Interviewer: The target is a MoaD/ThiS family protein from a Planctomycetaceae bacterium: MQLKIRYETLLKRAAGVARQSIDVAETQDVRDIVGELASQANNKVRSMLVDAAGNMQPSLLIFVNDCQVNASDSCPLSDGDEITLMSPISGG

The starting nanobody, numbered sequentially along its chain, is: EVQLVESGGGLVQAGGSLRLSCAASGSLSSDDILGWYRQAPGKQRVVVASILGDDYDFYSNSVKGRFTISRDNAKNTVYLQMNSLKPEDTAVYYCWLYLAPGTDYWGQGTQVTVSS

Predicted complex (target, then binder):
């Protein structure tokens, strides 16, 4: 399935792009997608998506077609879904 | 604890405009995310717009170009200017404040009804 990724807030600046597409297996969920994006990202984007152990950052906000989802929830994905990722400012 | 109080909702004809306000009690940081969600009858609550600081605003695709989020830090208030309203914008609109993982606050909601 093909998914649309939208980076917002500080993630958009760190990624250098606002949007990308990714092709993934139909059985992958939101957590799998974030892990795949982190594995191919530059160091700054990776650190906003996952911690040093590879777990999803608790501050990461995730929306599927504008519906907020939790990292712990099983969220089935469909071809053409848009995943929006937002990272709040990590320095206060 | 932060309390959020929405105002500015009401009944408006399609093509009209409304301005929602959300006043926050307590101390807010410029690093906090403030925003608006909406929930139409029988639907899930969805994000409409959010703002981080003064520079990083976000809009859902359904409202981009029609709605504008802004904040006034001196008044601890966030606004949603809604222009070119459509019947599908009818929903309860909720103010939202995100401070940290597991620490967010919601207002009680304000009804917006757009008649055709």
């Amino acid at each position: 399935m093909q998914l649309k990724i939208r980076y917002e807030t500080l993630l958009k600046r760190a990624a250098g792009v606002a949007r990308q597409s990714i092709d993934v297996a139909e059985t992958q969920d939101v957590r799998d997608i974030v892990g795949e994006l982190a594995s191919q990202a530059n160091n700054k984007v990776r650190s906003m998506l996952v911690d040093a152990a590879g777990n999803m950052q608790p501050s990461l906000l995730i929306f599927v077609n504008d519906c907020q989802v939790n990292a712990s929830d099983s969220c089935p994905l469909s071809d053409g879904d848009e995943i929006t990722l937002m990272s709040p400012i990590s320095g206060g | 604890e932060v309390q959020l109080v929405e105002s500015g909702g009401g009944l408006v004809q399609a093509g009209g405009s409304l301005r929602l306000s959300c006043a926050a009690s307590g101390s807010l940081s410029s690093d906090d995310i403030l925003g608006w969600y909406r929930q139409a009858p029988g639907k899930q609550r969805v994000v409409v717009a959010s703002i981080l600081g003064d520079d990083y605003d976000f809009y859902s695709n359904s409202v981009k170009g029609r709605f504008t989020i802004s904040r006034d830090n001196a008044k601890n208030t966030v606004y949603l200017q809604m222009n070119s309203l459509k019947p599908e914008d009818t929903a309860v609109y909720y103010c939202w404040l995100y401070l940290a993982p597991g620490t967010d606050y919601w207002g009680q909601g304000t009804q917006v009804t757009v008649s055709s």

Designer: Every structure and every effect on binding here comes from computation rather than experiment.

Interviewer: The first design is I33→W/Y56→T/P101→Y. The binder's I33 rests on target P88, Y56 lies against T9 and L10 and hydrogen-bonds to R13, and P101 meets P58 and S59. What happens?

Designer: It is expected to be a weaker binder. No reliable bound arrangement emerges, and the three swaps can't be judged separately.

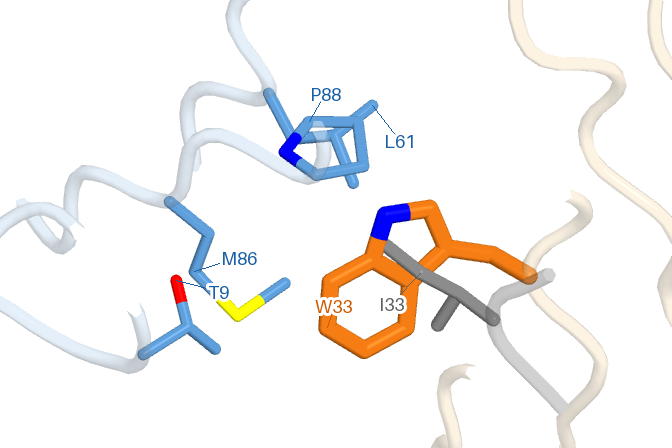
I33→W near target T9, L61, M86 and P88, with the old side chain gray, the new one orange and target residues blue. These views use one predicted model apiece and draw its polar contacts as dashes; the discussion ignores those that don't recur across predictions.

Interviewer: What about Y56→L alone, replacing that ring beside target T9, L10 and R13?

Designer: Predicted binding is about the same, so the baseline stays. Leucine keeps the L10 contact but loses T9 and R13. Elsewhere, binder Y37 gains target F63, W96 gains L61, and Y98 bonds to the backbone of S59. Hydrophobic contact with L10 may matter more than the bond to R13.

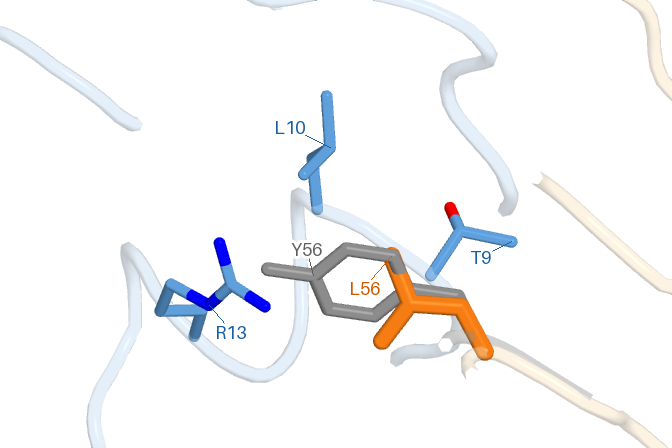
Y56→L beside target T9, L10 and R13.

Interviewer: Next is I33→Y/L52→I/Y59→Q. Binder I33 and L52 both touch target P88, L52 also meets T9, and Y59's backbone bonds to R6.

Designer: That underperforms in silico, and its placement is uncertain. Reshaping the side chains around P88 could spoil the fit, though no swap is isolated.

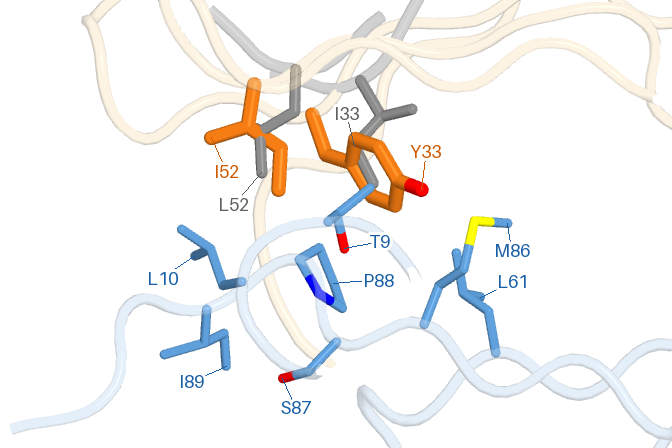
L52→I and I33→Y near target T9, M86 and P88.

Interviewer: And I33→F/D57→G/Y98→K? Binder I33 sits on target P88, D57 grazes E8, and Y98 covers L61 and P88.

Designer: The combination is predicted to diminish binding, with no dependable model of the complex. Putting a charge against nonpolar L61 and P88 is one possible cause.

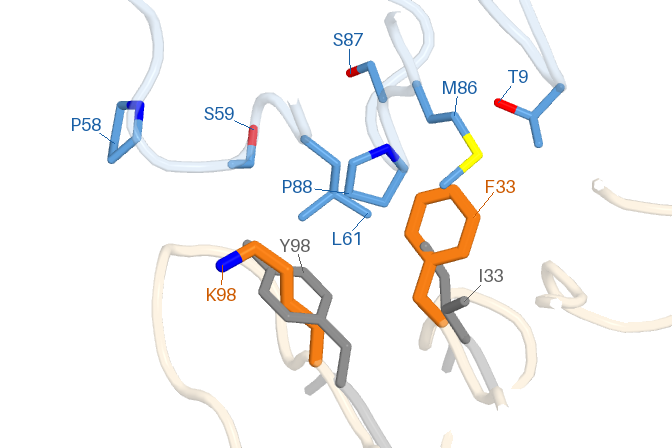
I33→F and Y98→K near target L61, M86 and P88.

Interviewer: How does Y56→N fare in place of the tyrosine at target T9, L10 and R13?

Designer: It is expected to hurt, and the binder finds no clear position. Asparagine is probably too short and polar to cover L10 as tyrosine and leucine do.

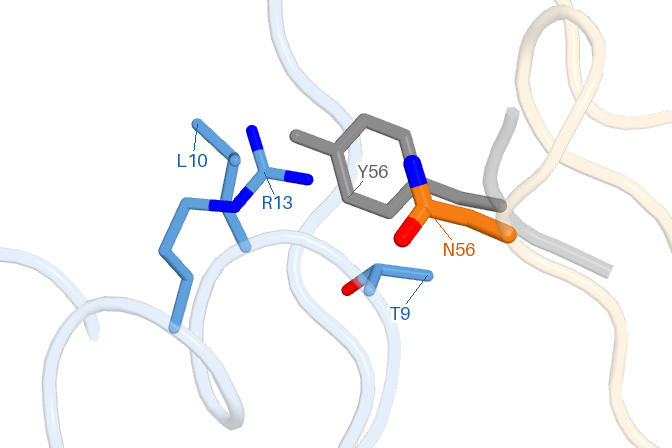
Y56→N beside target T9, L10 and R13.

Interviewer: Y56→K puts a longer side chain at that same patch.

Designer: Lysine is expected to reduce affinity, again without a trustworthy structure. Its positive charge may sit poorly beside hydrophobic L10 and the target's own K12 and R13.

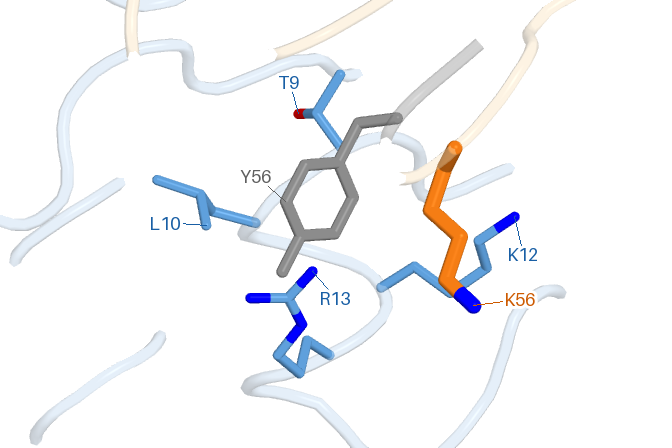
Y56→K near target L10, K12 and R13.

Interviewer: What does Y98→L do in CDR3, where the tyrosine lies over target L61 and P88?

Designer: It underperforms in silico and leaves the binding mode unresolved. Leucine is hydrophobic too, so I infer that this surface needs the reach or flat face of a ring.

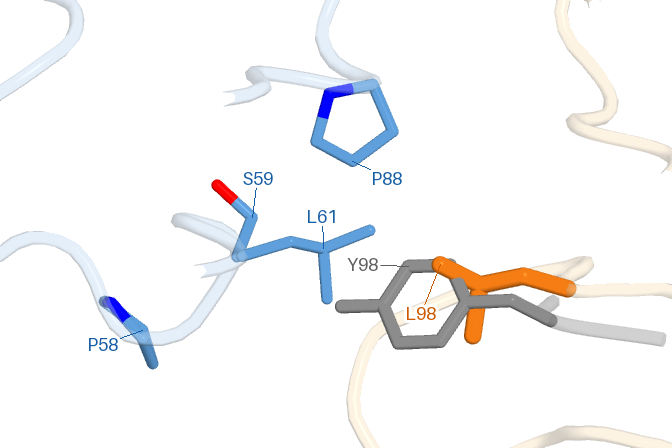
Y98→L near target S59, L61 and P88.

Interviewer: Now take L52→T/Y59→D/Y98→L. Binder L52 contacts target T9 and P88, Y59's backbone bonds to R6, and Y98 meets L61 and P88.

Designer: This is expected to be a weaker binder, with no credible placement. Y98→L is unfavorable alone, so we learn little about the other two.

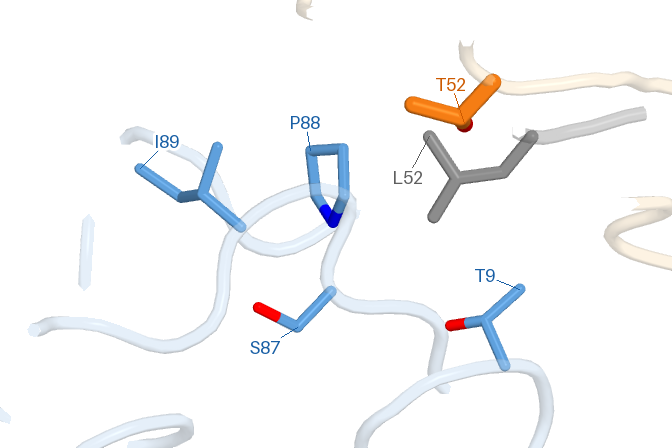
L52→T near target T9, P88 and I89.

Interviewer: Then comes D57→P in CDR2, where the aspartate only brushes target E8.

Designer: That is predicted to boost binding and becomes the baseline. Proline makes no lasting target contact, and binder K64 is no longer close to the like-charged target R19. Removing an acid near E8 may ease repulsion, or proline may steady the loop between Y56 and F58.

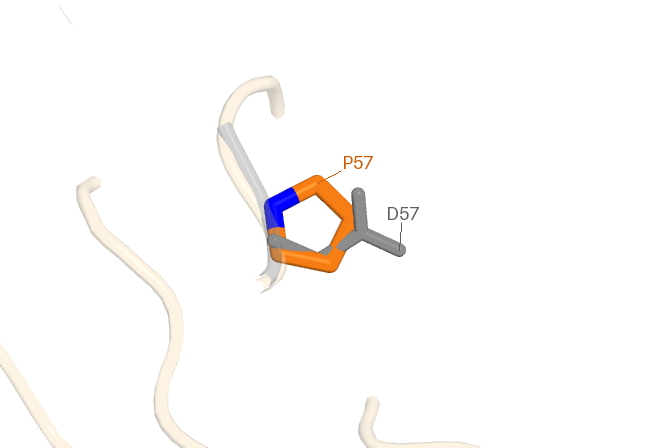
D57→P, with no target residue close enough to be drawn.

Interviewer: On that baseline, Y56→E puts an acid where tyrosine touches target T9 and L10 and bonds to R13.

Designer: It is predicted to diminish binding sharply, and no convincing complex forms in the model. A salt bridge with R13 looks plausible on paper, but a charged group of either sign seems a poor cover for L10.

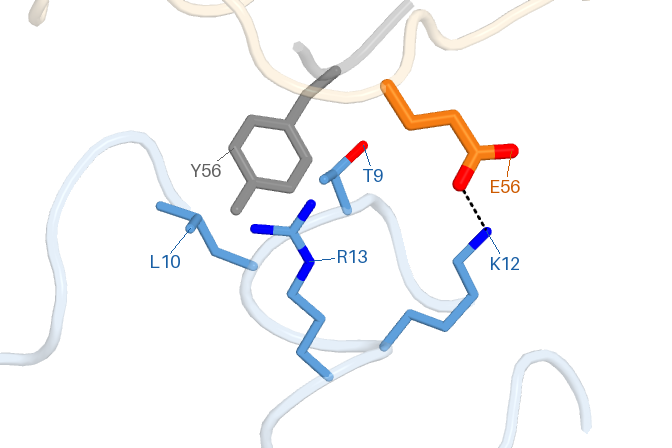
Y56→E near target L10, K12 and R13.

Interviewer: What about I33→L/Y56→R/Y98→L? Here binder I33 touches target P88, Y56 meets T9, L10 and R13, and Y98 rests on L61.

Designer: It underperforms badly in silico, with its position on the target undetermined. It includes the already unfavorable Y98→L, but the blame can't be divided.

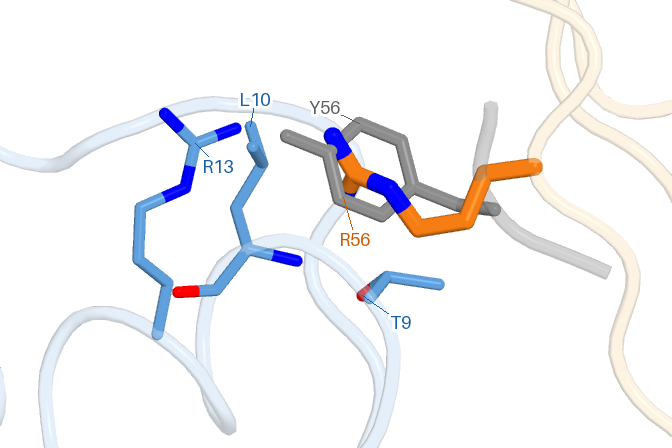
Y56→R beside target T9, L10 and R13, with the variant laid onto the earlier design's pose.

Interviewer: And Y56→R by itself, at that T9, L10 and R13 patch?

Designer: It is expected to be a much weaker binder, also with no reliable structure. So this swap alone suffices for a large predicted loss, perhaps because it trades hydrophobic cover for a positive charge next to R13.

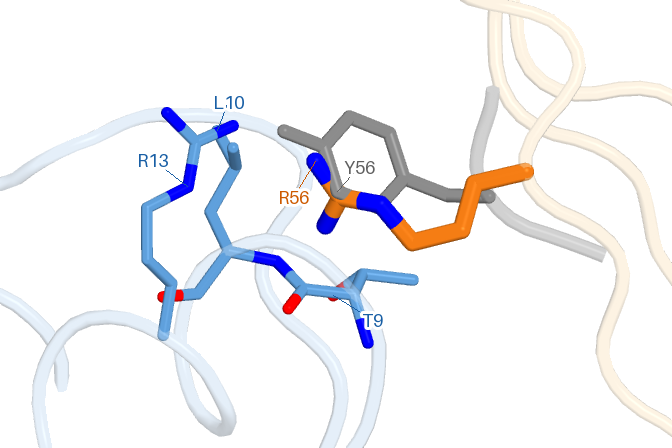
Y56→R near target T9, L10 and R13, overlaid on the earlier design's pose.

Interviewer: Next is Y56→V/F58→Y/P101→L. Binder Y56 holds that same patch, F58 spans target R6, E8, T84 and M86, and P101 touches P58 and S59.

Designer: Together they are expected to reduce affinity. Y58 keeps phenylalanine's contacts and adds a hydrogen bond to target D66, but V56 merely skims K12 and L101 has no stable partner. Binder W96 and Y98 gain contacts, while V46 loses D66 and N61 loses its bond to R6. Uncovering L10 may contribute.

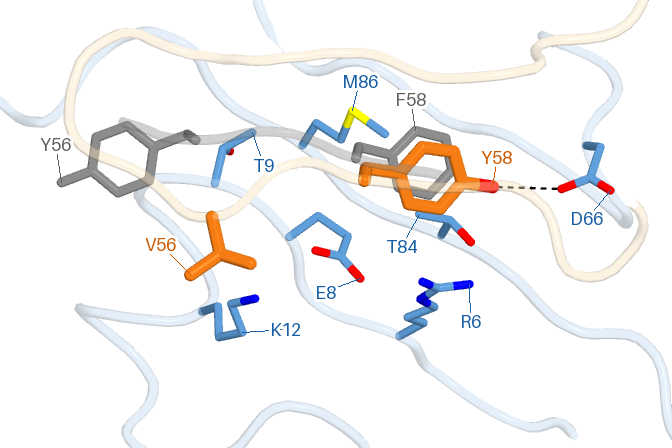
F58→Y and Y56→V near target R6, K12, D66 and M86.

Interviewer: What if F58→R replaces the ring lying across target R6, E8, T84 and M86?

Designer: That is expected to hurt severely, and the model can't place the binder with confidence. Arginine might pair with E8, but it brings like charge toward R6 and probably covers M86 less well.

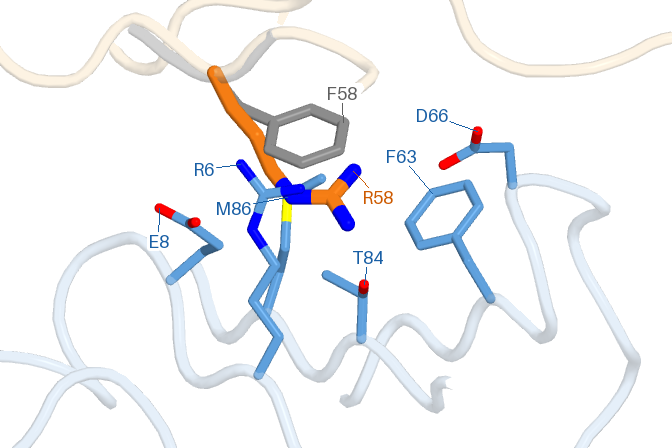
F58→R near target R6, E8, T84 and M86, superimposed on the earlier design's pose.

Interviewer: D104→Q changes a CDR3 residue with no regular target contact.

Designer: It outperforms in silico and is the new baseline. Q104 lightly touches target Q68, binder W96 gains L61, and Y98 bonds to the backbone of S59, although K64 is back near R19. Dropping the charge may let CDR3 settle against the target.

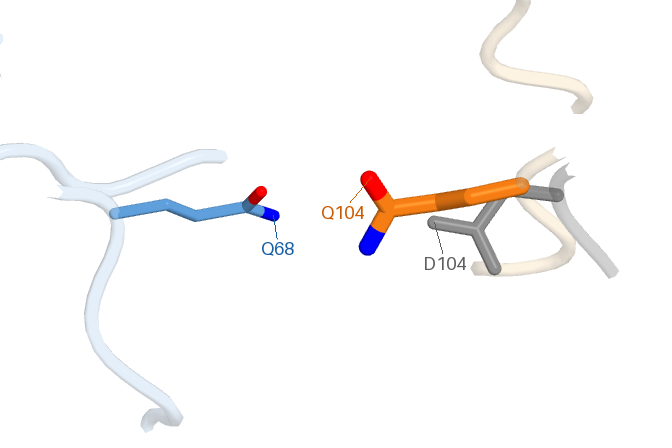
D104→Q beside target Q68.

Interviewer: Now consider L34→I/Y98→F/P101→S. Binder L34 has no steady contact. Y98 covers target L61 and P88 and bonds to S59's backbone, while P101 touches P58 and S59, with a backbone bond to the latter.

Designer: The set is expected to enhance affinity, and all three carry forward. F98 lies against S59, L61 and P88, S101 only grazes P58, and I34 still lacks a partner. Binder Q104 now hydrogen-bonds to Q68. No swap earns individual credit, but the ring at 98 appears to manage without its hydroxyl.

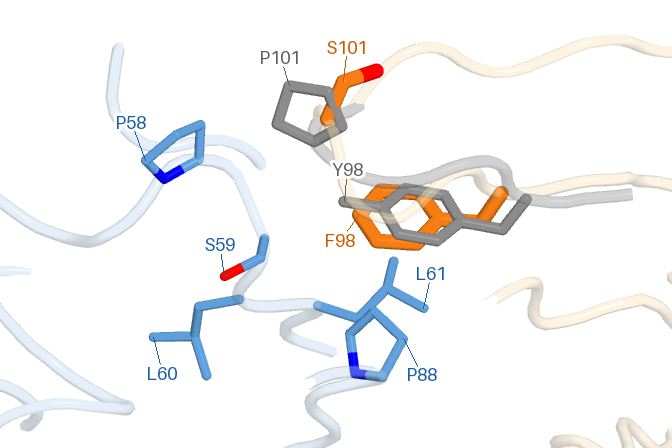
Y98→F and P101→S near target P58, S59, L61 and P88.

Interviewer: How about Y56→T/Y59→L? Binder Y56 still meets target T9, L10 and R13, and Y59 bonds to R6 through its backbone.

Designer: The pair is predicted to diminish binding. L59 preserves the backbone bond, whereas T56 keeps only a faint touch on T9. Losing L10 and R13 is the likelier cause, though neither swap is isolated.

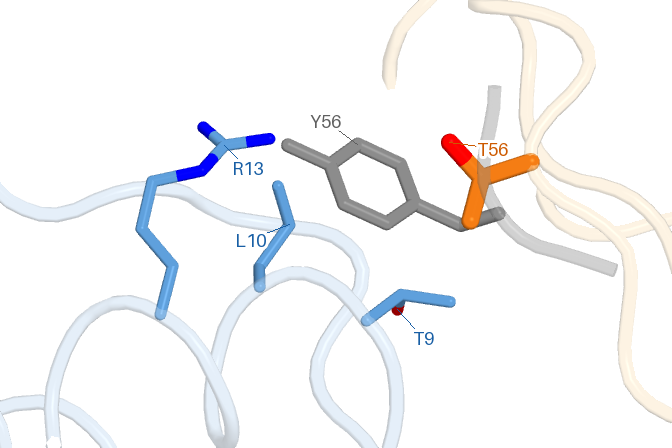
Y56→T beside target T9, L10 and R13.

Interviewer: L28→I/D32→S alters CDR1, where neither residue consistently touches the target.

Designer: This is expected to be a stronger binder and becomes the baseline. I28 still makes no steady contact, S32 brushes target P88, and binder D31 now rests against I89. The loop may sit better there, but I can't say which swap is responsible.

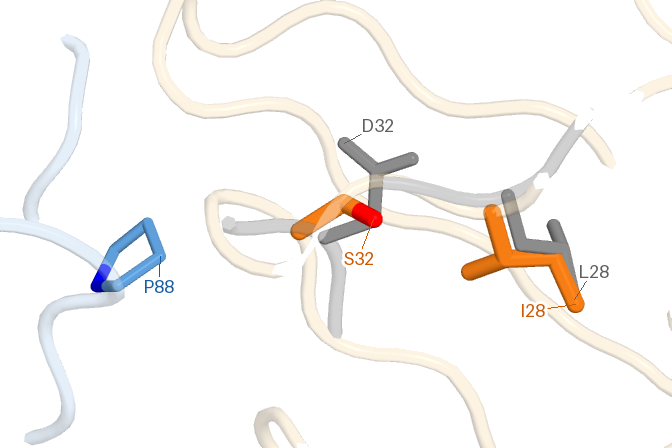
D32→S and L28→I, with target P88.

Interviewer: And S32→E, where the serine just reaches target P88?

Designer: Predicted binding is essentially unchanged, so serine stays. Glutamate touches P88 just as lightly, and binder K64 moves away from R19. An acid seems tolerated here, which argues against charge removal alone explaining the previous gain.

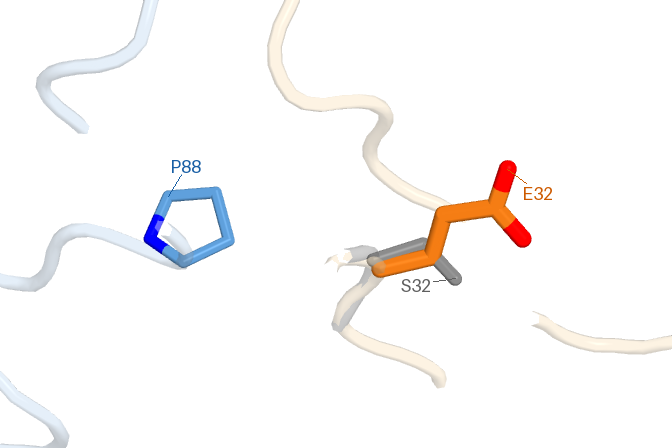
S32→E beside target P88.

Interviewer: Which design comes out best overall?

Designer: The one carrying L28→I/D32→S/L34→I/D57→P/Y98→F/P101→S/D104→Q. It far outperforms the start in silico, with a confidently predicted interface. Its sequence is: EVQLVESGGGLVQAGGSLRLSCAASGSISSDSIIGWYRQAPGKQRVVVASILGDDYPFYSNSVKGRFTISRDNAKNTVYLQMNSLKPEDTAVYYCWLFLASGTQYWGQGTQVTVSS

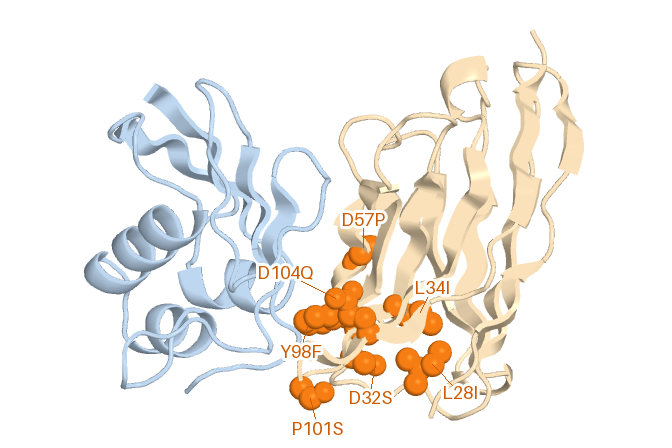
The whole final complex, with the target pale blue, the binder pale orange and side chains that differ from the start as orange spheres.

Interviewer: So what does this target want from a binder?

Designer: The predictions favor hydrophobic cover in the core. Binder position 56 suits tyrosine or leucine against target L10, position 58 a ring across R6, E8, T84 and M86, and position 98 a ring over L61 and P88. Binder I33 and L52 flank P88. Every design changing them fares worse, though always alongside other swaps.

The framework contributes too, with binder Y37 and V47 on target F63, V47's backbone bonding to D66, and N61 bonding to R6 and E82, although those positions are never varied. At the edges, the predictions favor proline at 57 and glutamine at 104 over aspartate. They disfavor arginine at 58, leucine at 98, and charged or small side chains at 56.